# Reading a minibinder's interface through its mutations

The target, annotated as a nuclear pore complex subunit from unclassified Bacteroidota (possibly just one domain): MDVLNLKGTDDTPTIVLNAEEKVFNISGRSLPEDAASFYNPVLTWLDDFATTQSGVAMKFEVKLEYFNTASSKLLLDIFSKLESINSNNGNSVNLEWYYEDDDEDMMEAGEEYSELVELNFTLKQY

The starting design, a 79-residue minibinder: NRLREILEELREVLRESMDEESKEIAIDIFFEFREYYIEARRAYKESKGNKEEKREDLELFKEILELLKDYLKKFRRAR

Computed backbone of the complex, before any changes:
Amino acid sequence: MDVLNLKGTDDTPTIVLNAEEKVFNISGRSLPEDAASFYNPVLTWLDDFATTQSGVAMKFEVKLEYFNTASSKLLLDIFSKLESINSNNGNSVNLEWYYEDDDEDMMEAGEEYSELVELNFTLKQY
Amino acid sequence: NRLREILEELREVLRESMDEESKEIAIDIFFEFREYYIEARRAYKESKGNKEEKREDLELFKEILELLKDYLKKFRRAR
């Protein structure tokens, strides 16, 4: 599988998706001008993963300082694809949702996503 | 109270629809109201004014969010 490696900016997160090295990470700030266009490569990559990979224990890390409403909807789409991966081909997904100690809104966002999809969410304070 | 009217209307509409279009609308509404709830909660914590009216609004926002969340969970179970 090709590696997806997007370098973050002030308004877009860093994204690393590397099946060979087993690195699956979204981090930074998510304020893209067009969230659907920005996240489409991630959704495509996950579709390719679902059809080509098996027996992988995926640790998917999300460490966002902030995300806008449009990004919220795309994150749900991403987690739905991870849900499908988790139920097929002997793969498993543990989603690690990071939140700062005093960021109640980010912690609650993680809890809300964990209720909306069937994935193992591990909420990690930092 | 307009939030109460919205809540009652949502209960009616969401009870009878389980198609993909309704799911997309519910997702959009959920995240919009979540943003409103966050703003309202911050205003409540910083308020020096009428806290009781703001508290009632916060409770209604939470009910709207729970209704939408419960609805979206039905799609997960129905899939």

The site is mostly helical. The binder's second helix lies against target Thr69, Ser72, Lys73, Leu76 and Tyr113 and reaches an acidic stretch comprising Glu104, Asp105, Glu108 and Glu112. Its third helix meets target Glu115 and Leu116.

All structures and binding changes here are computed, not measured. Each step mutates the reference, meaning the best design so far. Mutated residues always belong to the binder.

## Step 1

Problem: Arg34 contacts target Asp105 and Ala109 and forms a salt bridge with Glu112, while Lys69 pairs with target Glu115. Do arginine 34 to asparagine and lysine 69 to arginine improve predicted binding?

Solution: No, this is a large regression, with no reliable bound structure. Asparagine may be too short for this spot, but neither mutation is isolated.

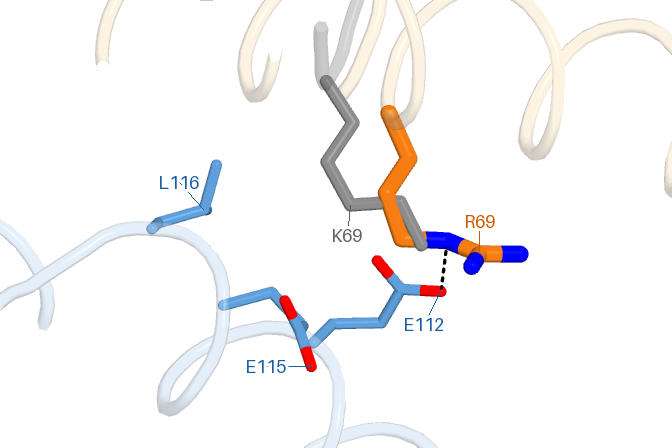
Lysine 69 to arginine beside target Glu112, Glu115 and Leu116, with the old side chain gray, the new one orange and the target blue. Each close-up shows one of several predicted models, with close polar atoms joined by dashes; the description keeps to bonds found in a majority of the models.

## Step 2

Problem: Asp28 pairs with target Lys73, and Phe30 grazes target Glu112 and Leu116. What would you expect from aspartate 28 to tyrosine with phenylalanine 30 to methionine?

Solution: Expect much weaker binding. The model cannot place the binder with confidence. Trading a charged partner for a bulky ring may hurt, though the methionine could also contribute.

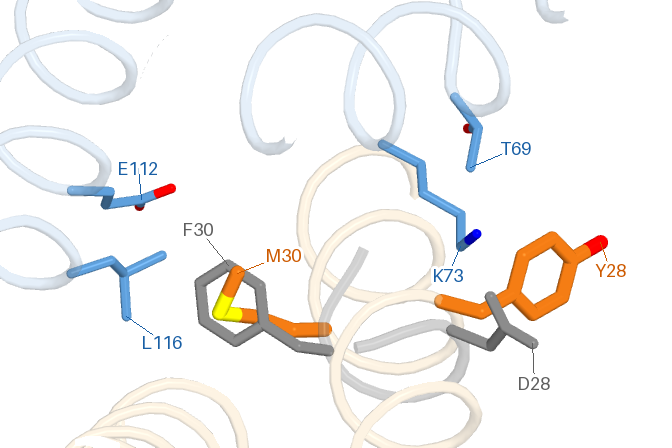
Aspartate 28 to tyrosine and phenylalanine 30 to methionine, with target Thr69, Lys73, Glu112 and Leu116.

## Step 3

Problem: Ile38, in the second helix, rests against target Asp105. Does isoleucine 38 to tryptophan strengthen predicted binding?

Solution: Yes, and this variant becomes the reference. Trp38 covers both Asp105 and Ala109, so its broad ring probably fills space that isoleucine leaves open. Binder Arg34 gives up those two residues and hydrogen-bonds to target Ser72, while binder Glu24 gains a salt bridge with target Lys73.

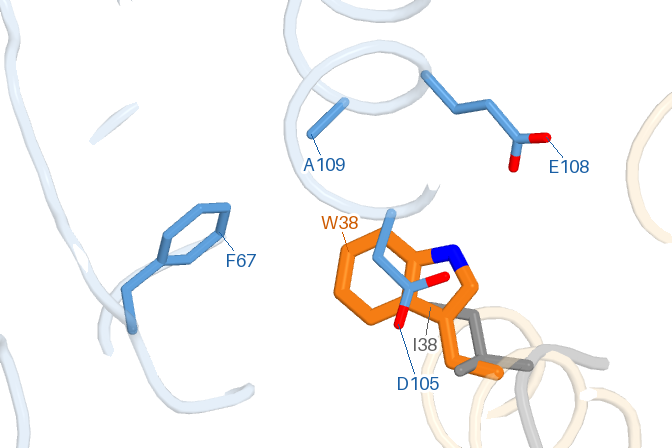
Isoleucine 38 to tryptophan, with target Phe67, Asp105, Glu108 and Ala109.

## Step 4

Problem: Phe30 now leans on target Glu112, and Leu72 on target Leu116. Do phenylalanine 30 to asparagine and leucine 72 to asparagine help or harm?

Solution: They harm predicted binding badly, leaving no trustworthy complex. Small polar side chains replace hydrophobic ones, which could undermine both the interface and the packing between the binder's helices.

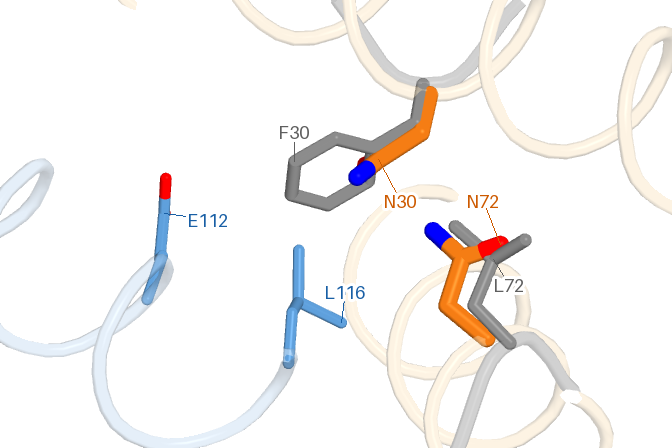
Phenylalanine 30 and leucine 72 to asparagine, laid onto the earlier design's pose, with target Glu112 and Leu116.

## Step 5

Problem: Ala43, in the second helix, has no lasting contact with the target. Is alanine 43 to glutamate an improvement?

Solution: No, predicted binding is about the same, and the reference stays. Glu43 also makes no lasting contact, so its charge probably has little to act on.

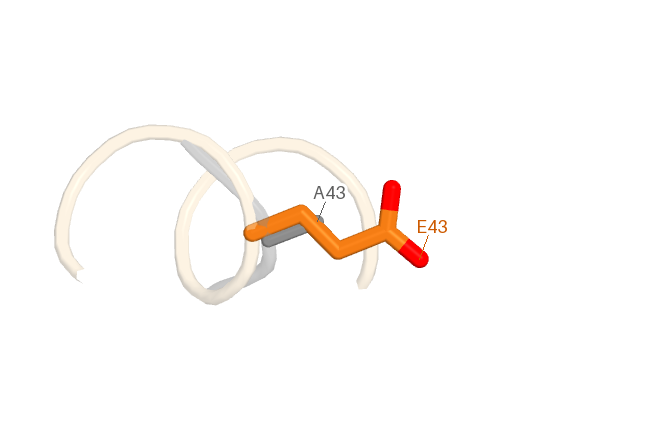
Alanine 43 to glutamate, with no target residue close enough to draw.

## Step 6

Problem: The binder's Lys73, in the third helix, lies against target Glu115 and pairs with its charge. What should follow from lysine 73 to aspartate?

Solution: Expect far weaker binding. Asp73 loses touch with the target, and binder Glu24 loses its salt bridge too. A short acidic side chain is probably a poor replacement for a long basic one facing glutamate.

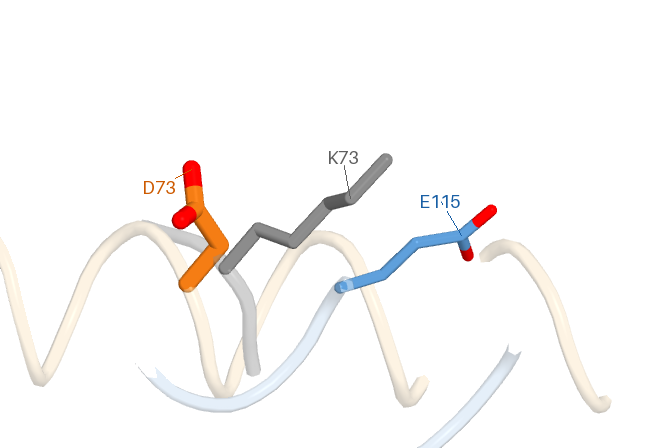
Lysine 73 to aspartate, with target Glu115.

## Step 7

Problem: Glu5 and Leu10, in the first helix, make no steady target contact, while Ile27 sits against target Leu76. Do glutamate 5 to arginine, leucine 10 to valine and isoleucine 27 to threonine strengthen binding?

Solution: No, predicted binding weakens. Thr27 only brushes target Lys73 and Leu76, and the other two remain off the interface. A hydroxyl may suit the leucine surface poorly, although effects on the binder's fold cannot be excluded.

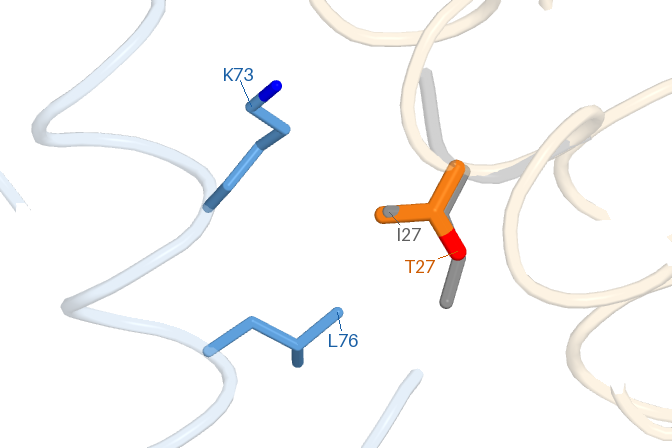
Isoleucine 27 to threonine, with target Lys73 and Leu76.

## Step 8

Problem: Phe31 nestles among target Ser72, Lys73, Leu76 and Tyr113. Does phenylalanine 31 to tryptophan help or harm?

Solution: It does great harm in the prediction, and no dependable binding arrangement emerges. This spot probably fits a phenyl ring closely and lacks room for the larger indole.

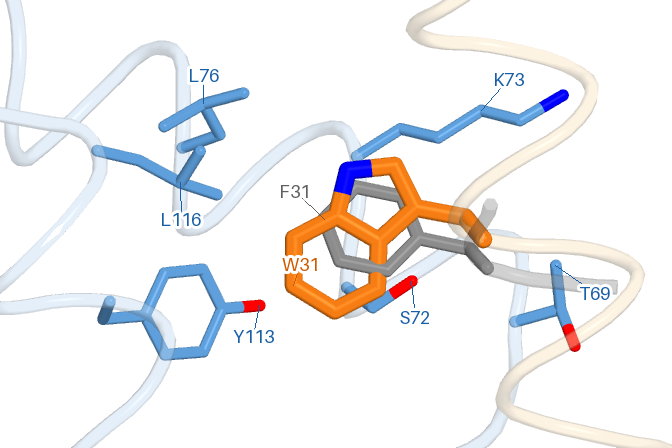
Phenylalanine 31 to tryptophan, with target Thr69, Ser72, Lys73, Leu76, Tyr113 and Leu116.

## Step 9

Problem: Lys69 pairs with target Glu115. Arg76 hydrogen-bonds to that residue's backbone and touches target Val117 and Glu118. Are lysine 69 to arginine and arginine 76 to leucine an improvement?

Solution: No, the model predicts a regression. Arg69 bridges to both Glu112 and Glu115, while Leu76 simply rests on target Leu116. The lost backbone hydrogen bond may outweigh the added salt bridge, but the mutations are not separated.

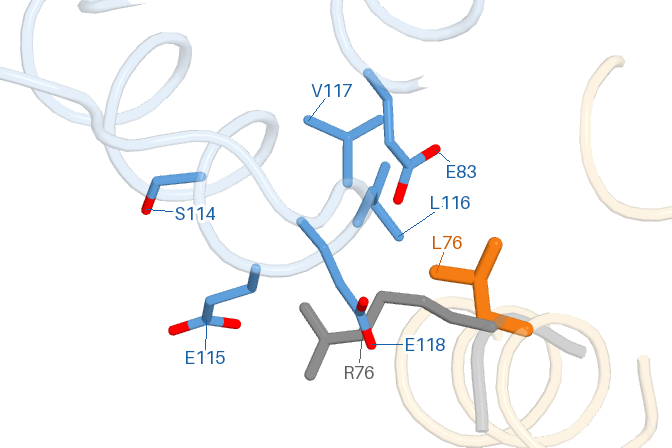
Arginine 76 to leucine, with target Glu83 and Ser114 through Glu118.

## Step 10

Problem: Ile27 touches target Leu76, and Lys69 and Lys73 both pair with target Glu115. What would you expect from isoleucine 27 to valine, lysine 69 to arginine and lysine 73 to alanine?

Solution: Expect much weaker binding. Val27 keeps its contact, but Arg69 touches Glu115 without a salt bridge and Ala73 no longer reaches the target. Given step 6, losing Lys73 is a likely contributor.

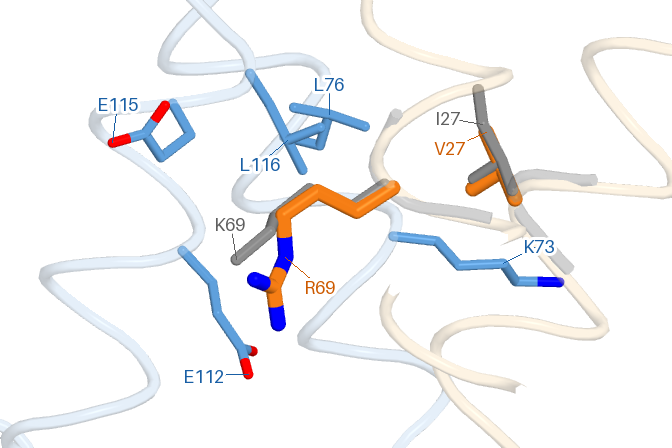
Lysine 69 to arginine and isoleucine 27 to valine, with target Lys73, Leu76, Glu112, Glu115 and Leu116.

## Step 11

Problem: Lys69 lies along target Glu115 and forms a salt bridge with it. Does lysine 69 to phenylalanine strengthen binding?

Solution: No, predicted binding stays about level, and the lysine is kept. Phe69 spreads over target Glu112, Glu115 and Leu116, so extra packing plausibly offsets the lost charge pair.

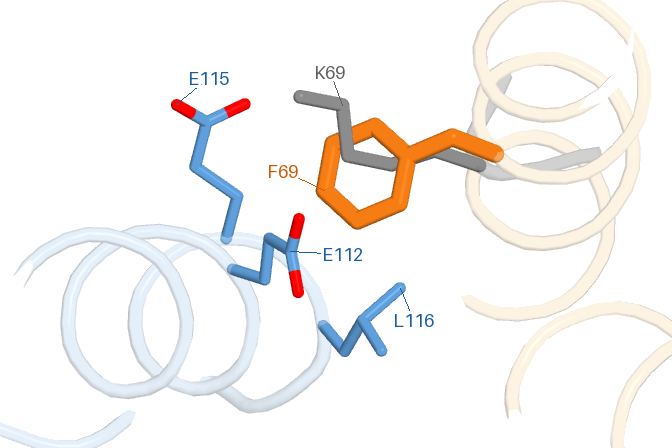
Lysine 69 to phenylalanine, with target Glu112, Glu115 and Leu116.

## Step 12

Problem: Lys23 has no steady target contact, and Glu35 only skims target Tyr66 and Thr69. Do lysine 23 to tyrosine and glutamate 35 to histidine help or harm?

Solution: They help predicted binding, and both enter the reference. His35 settles against target Asn68 and Thr69, Tyr23 grazes target Leu76, and binder Glu32 now touches Thr69. The histidine ring may suit this uncharged polar patch, though the pair shares the credit.

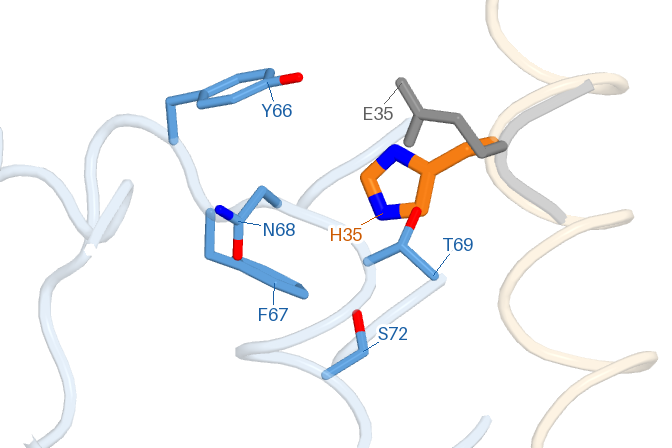
Glutamate 35 to histidine, with target Tyr66, Phe67, Asn68, Thr69 and Ser72.

## Step 13

Problem: Arg34 hydrogen-bonds to target Ser72 and pairs with Glu112, while binder Lys73 pairs with target Glu115. Do arginine 34 to glutamate and lysine 73 to glutamate improve binding?

Solution: No, the predicted regression is severe. Glu34 sits near Glu112 and Glu73 near Glu115, so attraction probably turns to repulsion at both places.

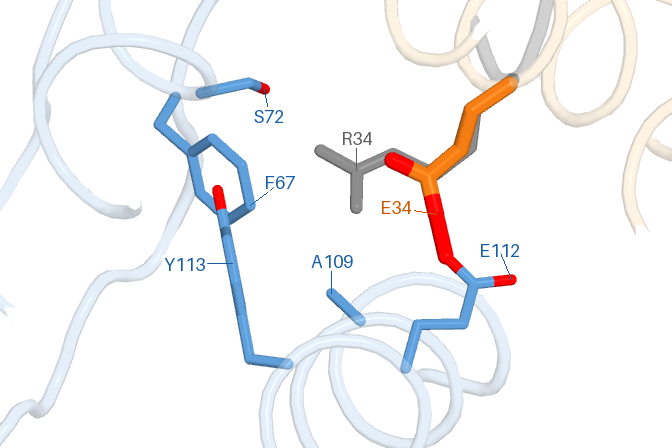
Arginine 34 to glutamate, with target Phe67, Ser72, Ala109, Glu112 and Tyr113.

## Step 14

Problem: Glu24 pairs with target Lys73, Arg34 contacts target Ser72 and Glu112, and Trp38 covers target Asp105 and Ala109. What should follow from glutamate 24 to aspartate, arginine 34 to glutamate and tryptophan 38 to leucine?

Solution: Expect far weaker binding. Asp24 loses the salt bridge, Glu34 again faces a like charge, and Leu38 misses Ala109. Any of these could contribute.

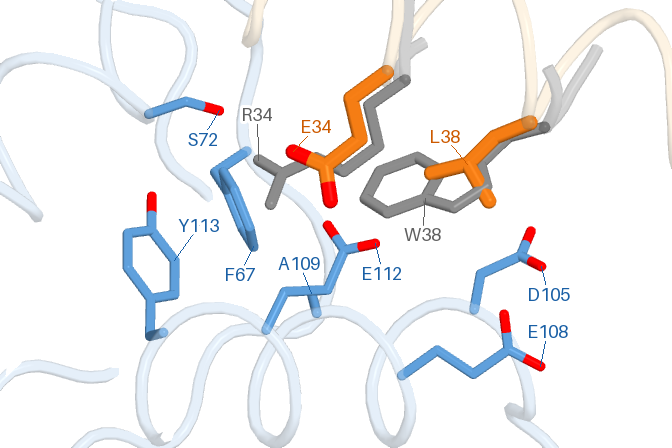
Arginine 34 to glutamate and tryptophan 38 to leucine, with target residues including Asp105, Ala109 and Glu112.

## Step 15

Problem: Ile27 now touches target Lys73, Arg34 contacts target Ser72 and Glu112, and Phe61, in the third helix, is off the interface. Do isoleucine 27 to valine, arginine 34 to glutamine and phenylalanine 61 to tyrosine strengthen binding?

Solution: Yes, predicted binding strengthens, and all three join the reference. Val27 meets target Leu76, Gln34 only brushes Ser72 and Glu112, and Tyr61 stays clear. Binder His35 adds contact with target Phe67 and a hydrogen bond to Ser72, while binder Lys69 reaches Glu112. Neighbors seem to take over Arg34's partners, making its charge dispensable here, but no single mutation can claim the gain.

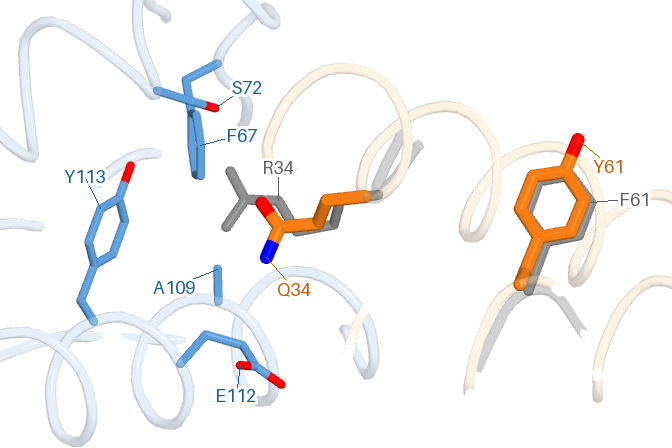
Arginine 34 to glutamine and phenylalanine 61 to tyrosine, with target Phe67, Ser72, Ala109, Glu112 and Tyr113.

## Step 16

Problem: Trp38 lies over target Asp105 and Ala109. Does tryptophan 38 to isoleucine help or harm in this setting?

Solution: It harms predicted binding. Ile38 keeps only Asp105, and binder His35 loses target Phe67. Contacts gained elsewhere do not compensate, which supports the value of a broad ring here.

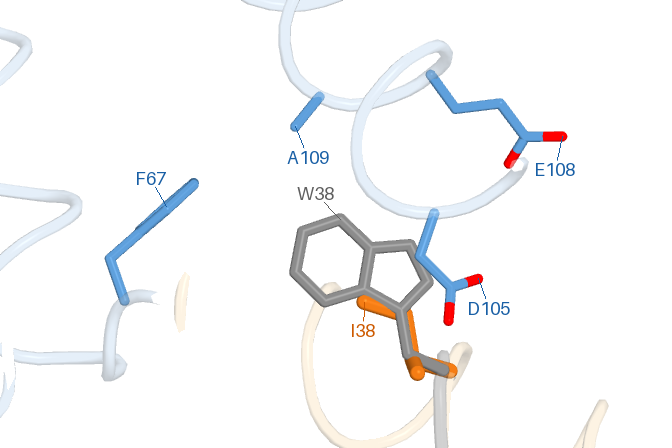
Tryptophan 38 to isoleucine, with target Phe67, Asp105, Glu108 and Ala109.

## Step 17

Problem: Lys69 now forms salt bridges with both target Glu112 and Glu115. Is lysine 69 to phenylalanine an improvement here?

Solution: No, predicted binding is neither better nor worse, so the lysine stays. Phe69 again covers Glu112, Glu115 and Leu116, and binder Gln34 gains a hydrogen bond to Glu112. These gains apparently balance the lost salt bridges and some lost packing nearby.

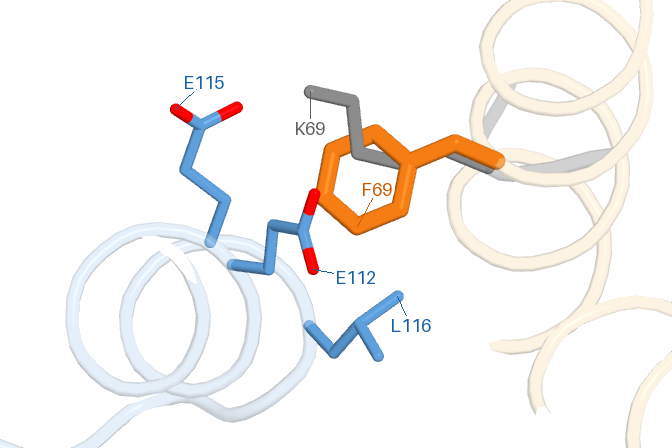
Lysine 69 to phenylalanine, with target Glu112, Glu115 and Leu116.

## Step 18

Problem: Phe31 sits among target Ser72, Lys73, Leu76 and Tyr113. Arg76 hydrogen-bonds to target Ser80 and the Leu116 backbone and pairs with Glu83. What would you expect from phenylalanine 31 to leucine with arginine 76 to histidine?

Solution: Expect much weaker binding. Leu31 loses Leu76 and Tyr113, and His76 keeps only the backbone bond. Both replacements probably lack the necessary reach, though their shares are unknown.

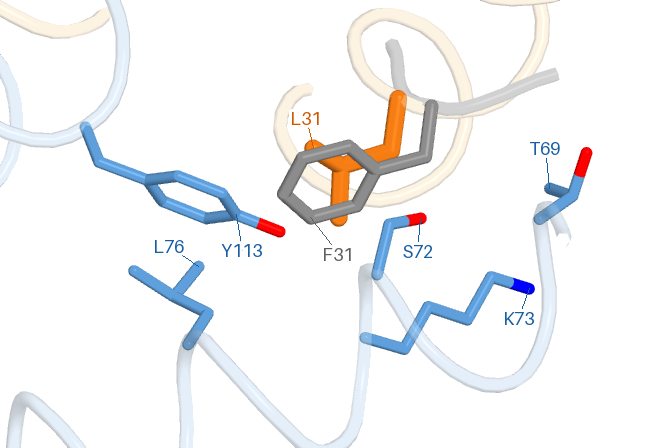
Phenylalanine 31 to leucine, with target Thr69, Ser72, Lys73, Leu76 and Tyr113.

## What this target wants

The best design is the reference from step 15, carrying Tyr23, Val27, Gln34, His35, Trp38 and Tyr61. Its modelled interface is confident, and its predicted binding is far better than the starting design's.

Its sequence: NRLREILEELREVLRESMDEESYEIAVDIFFEFQHYYWEARRAYKESKGNKEEKREDLELYKEILELLKDYLKKFRRAR

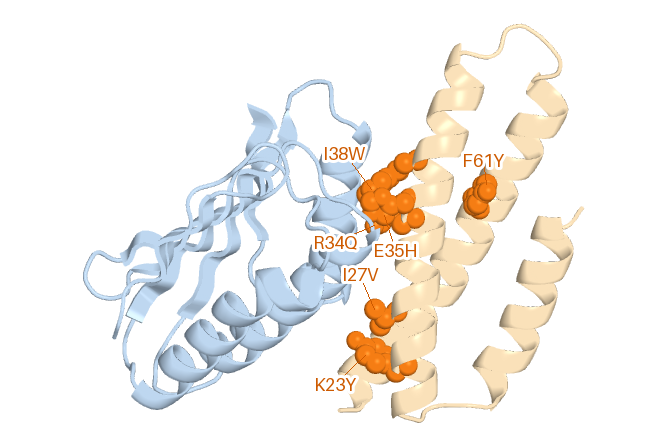
The whole final complex, with the target pale blue, the binder pale orange and side chains that differ from the start as orange spheres.

On the binder's second helix, the predictions favor phenylalanine at 31, against target Leu76 and Tyr113, and tryptophan at 38, over target Asp105 and Ala109. Both have support from single mutations. Combined changes also favor a hydrophobic residue at 27, histidine at 35 beside the target's Phe67–Asn68 loop, and neutral glutamine at 34.

Around these, the models favor complementary charge. Binder Lys73 pairs with target Glu115, Arg76 reaches target Ser80 and Glu83, and Asp28 pairs with target Lys73. Binder Arg41, Arg42 and Lys45 face the acidic patch around target Glu104 and Asp105, though they are never varied. Binder Leu72 rests on target Leu116, and position 69 accepts lysine or phenylalanine about equally.

The predictions argue against acidic residues at binder 34 or 73, tryptophan at 31 and smaller aliphatic residues at 38. With less certainty, they also discourage shortening Phe31 or Arg76, putting a bulky ring at 28, or making 27, 30 and 72 polar.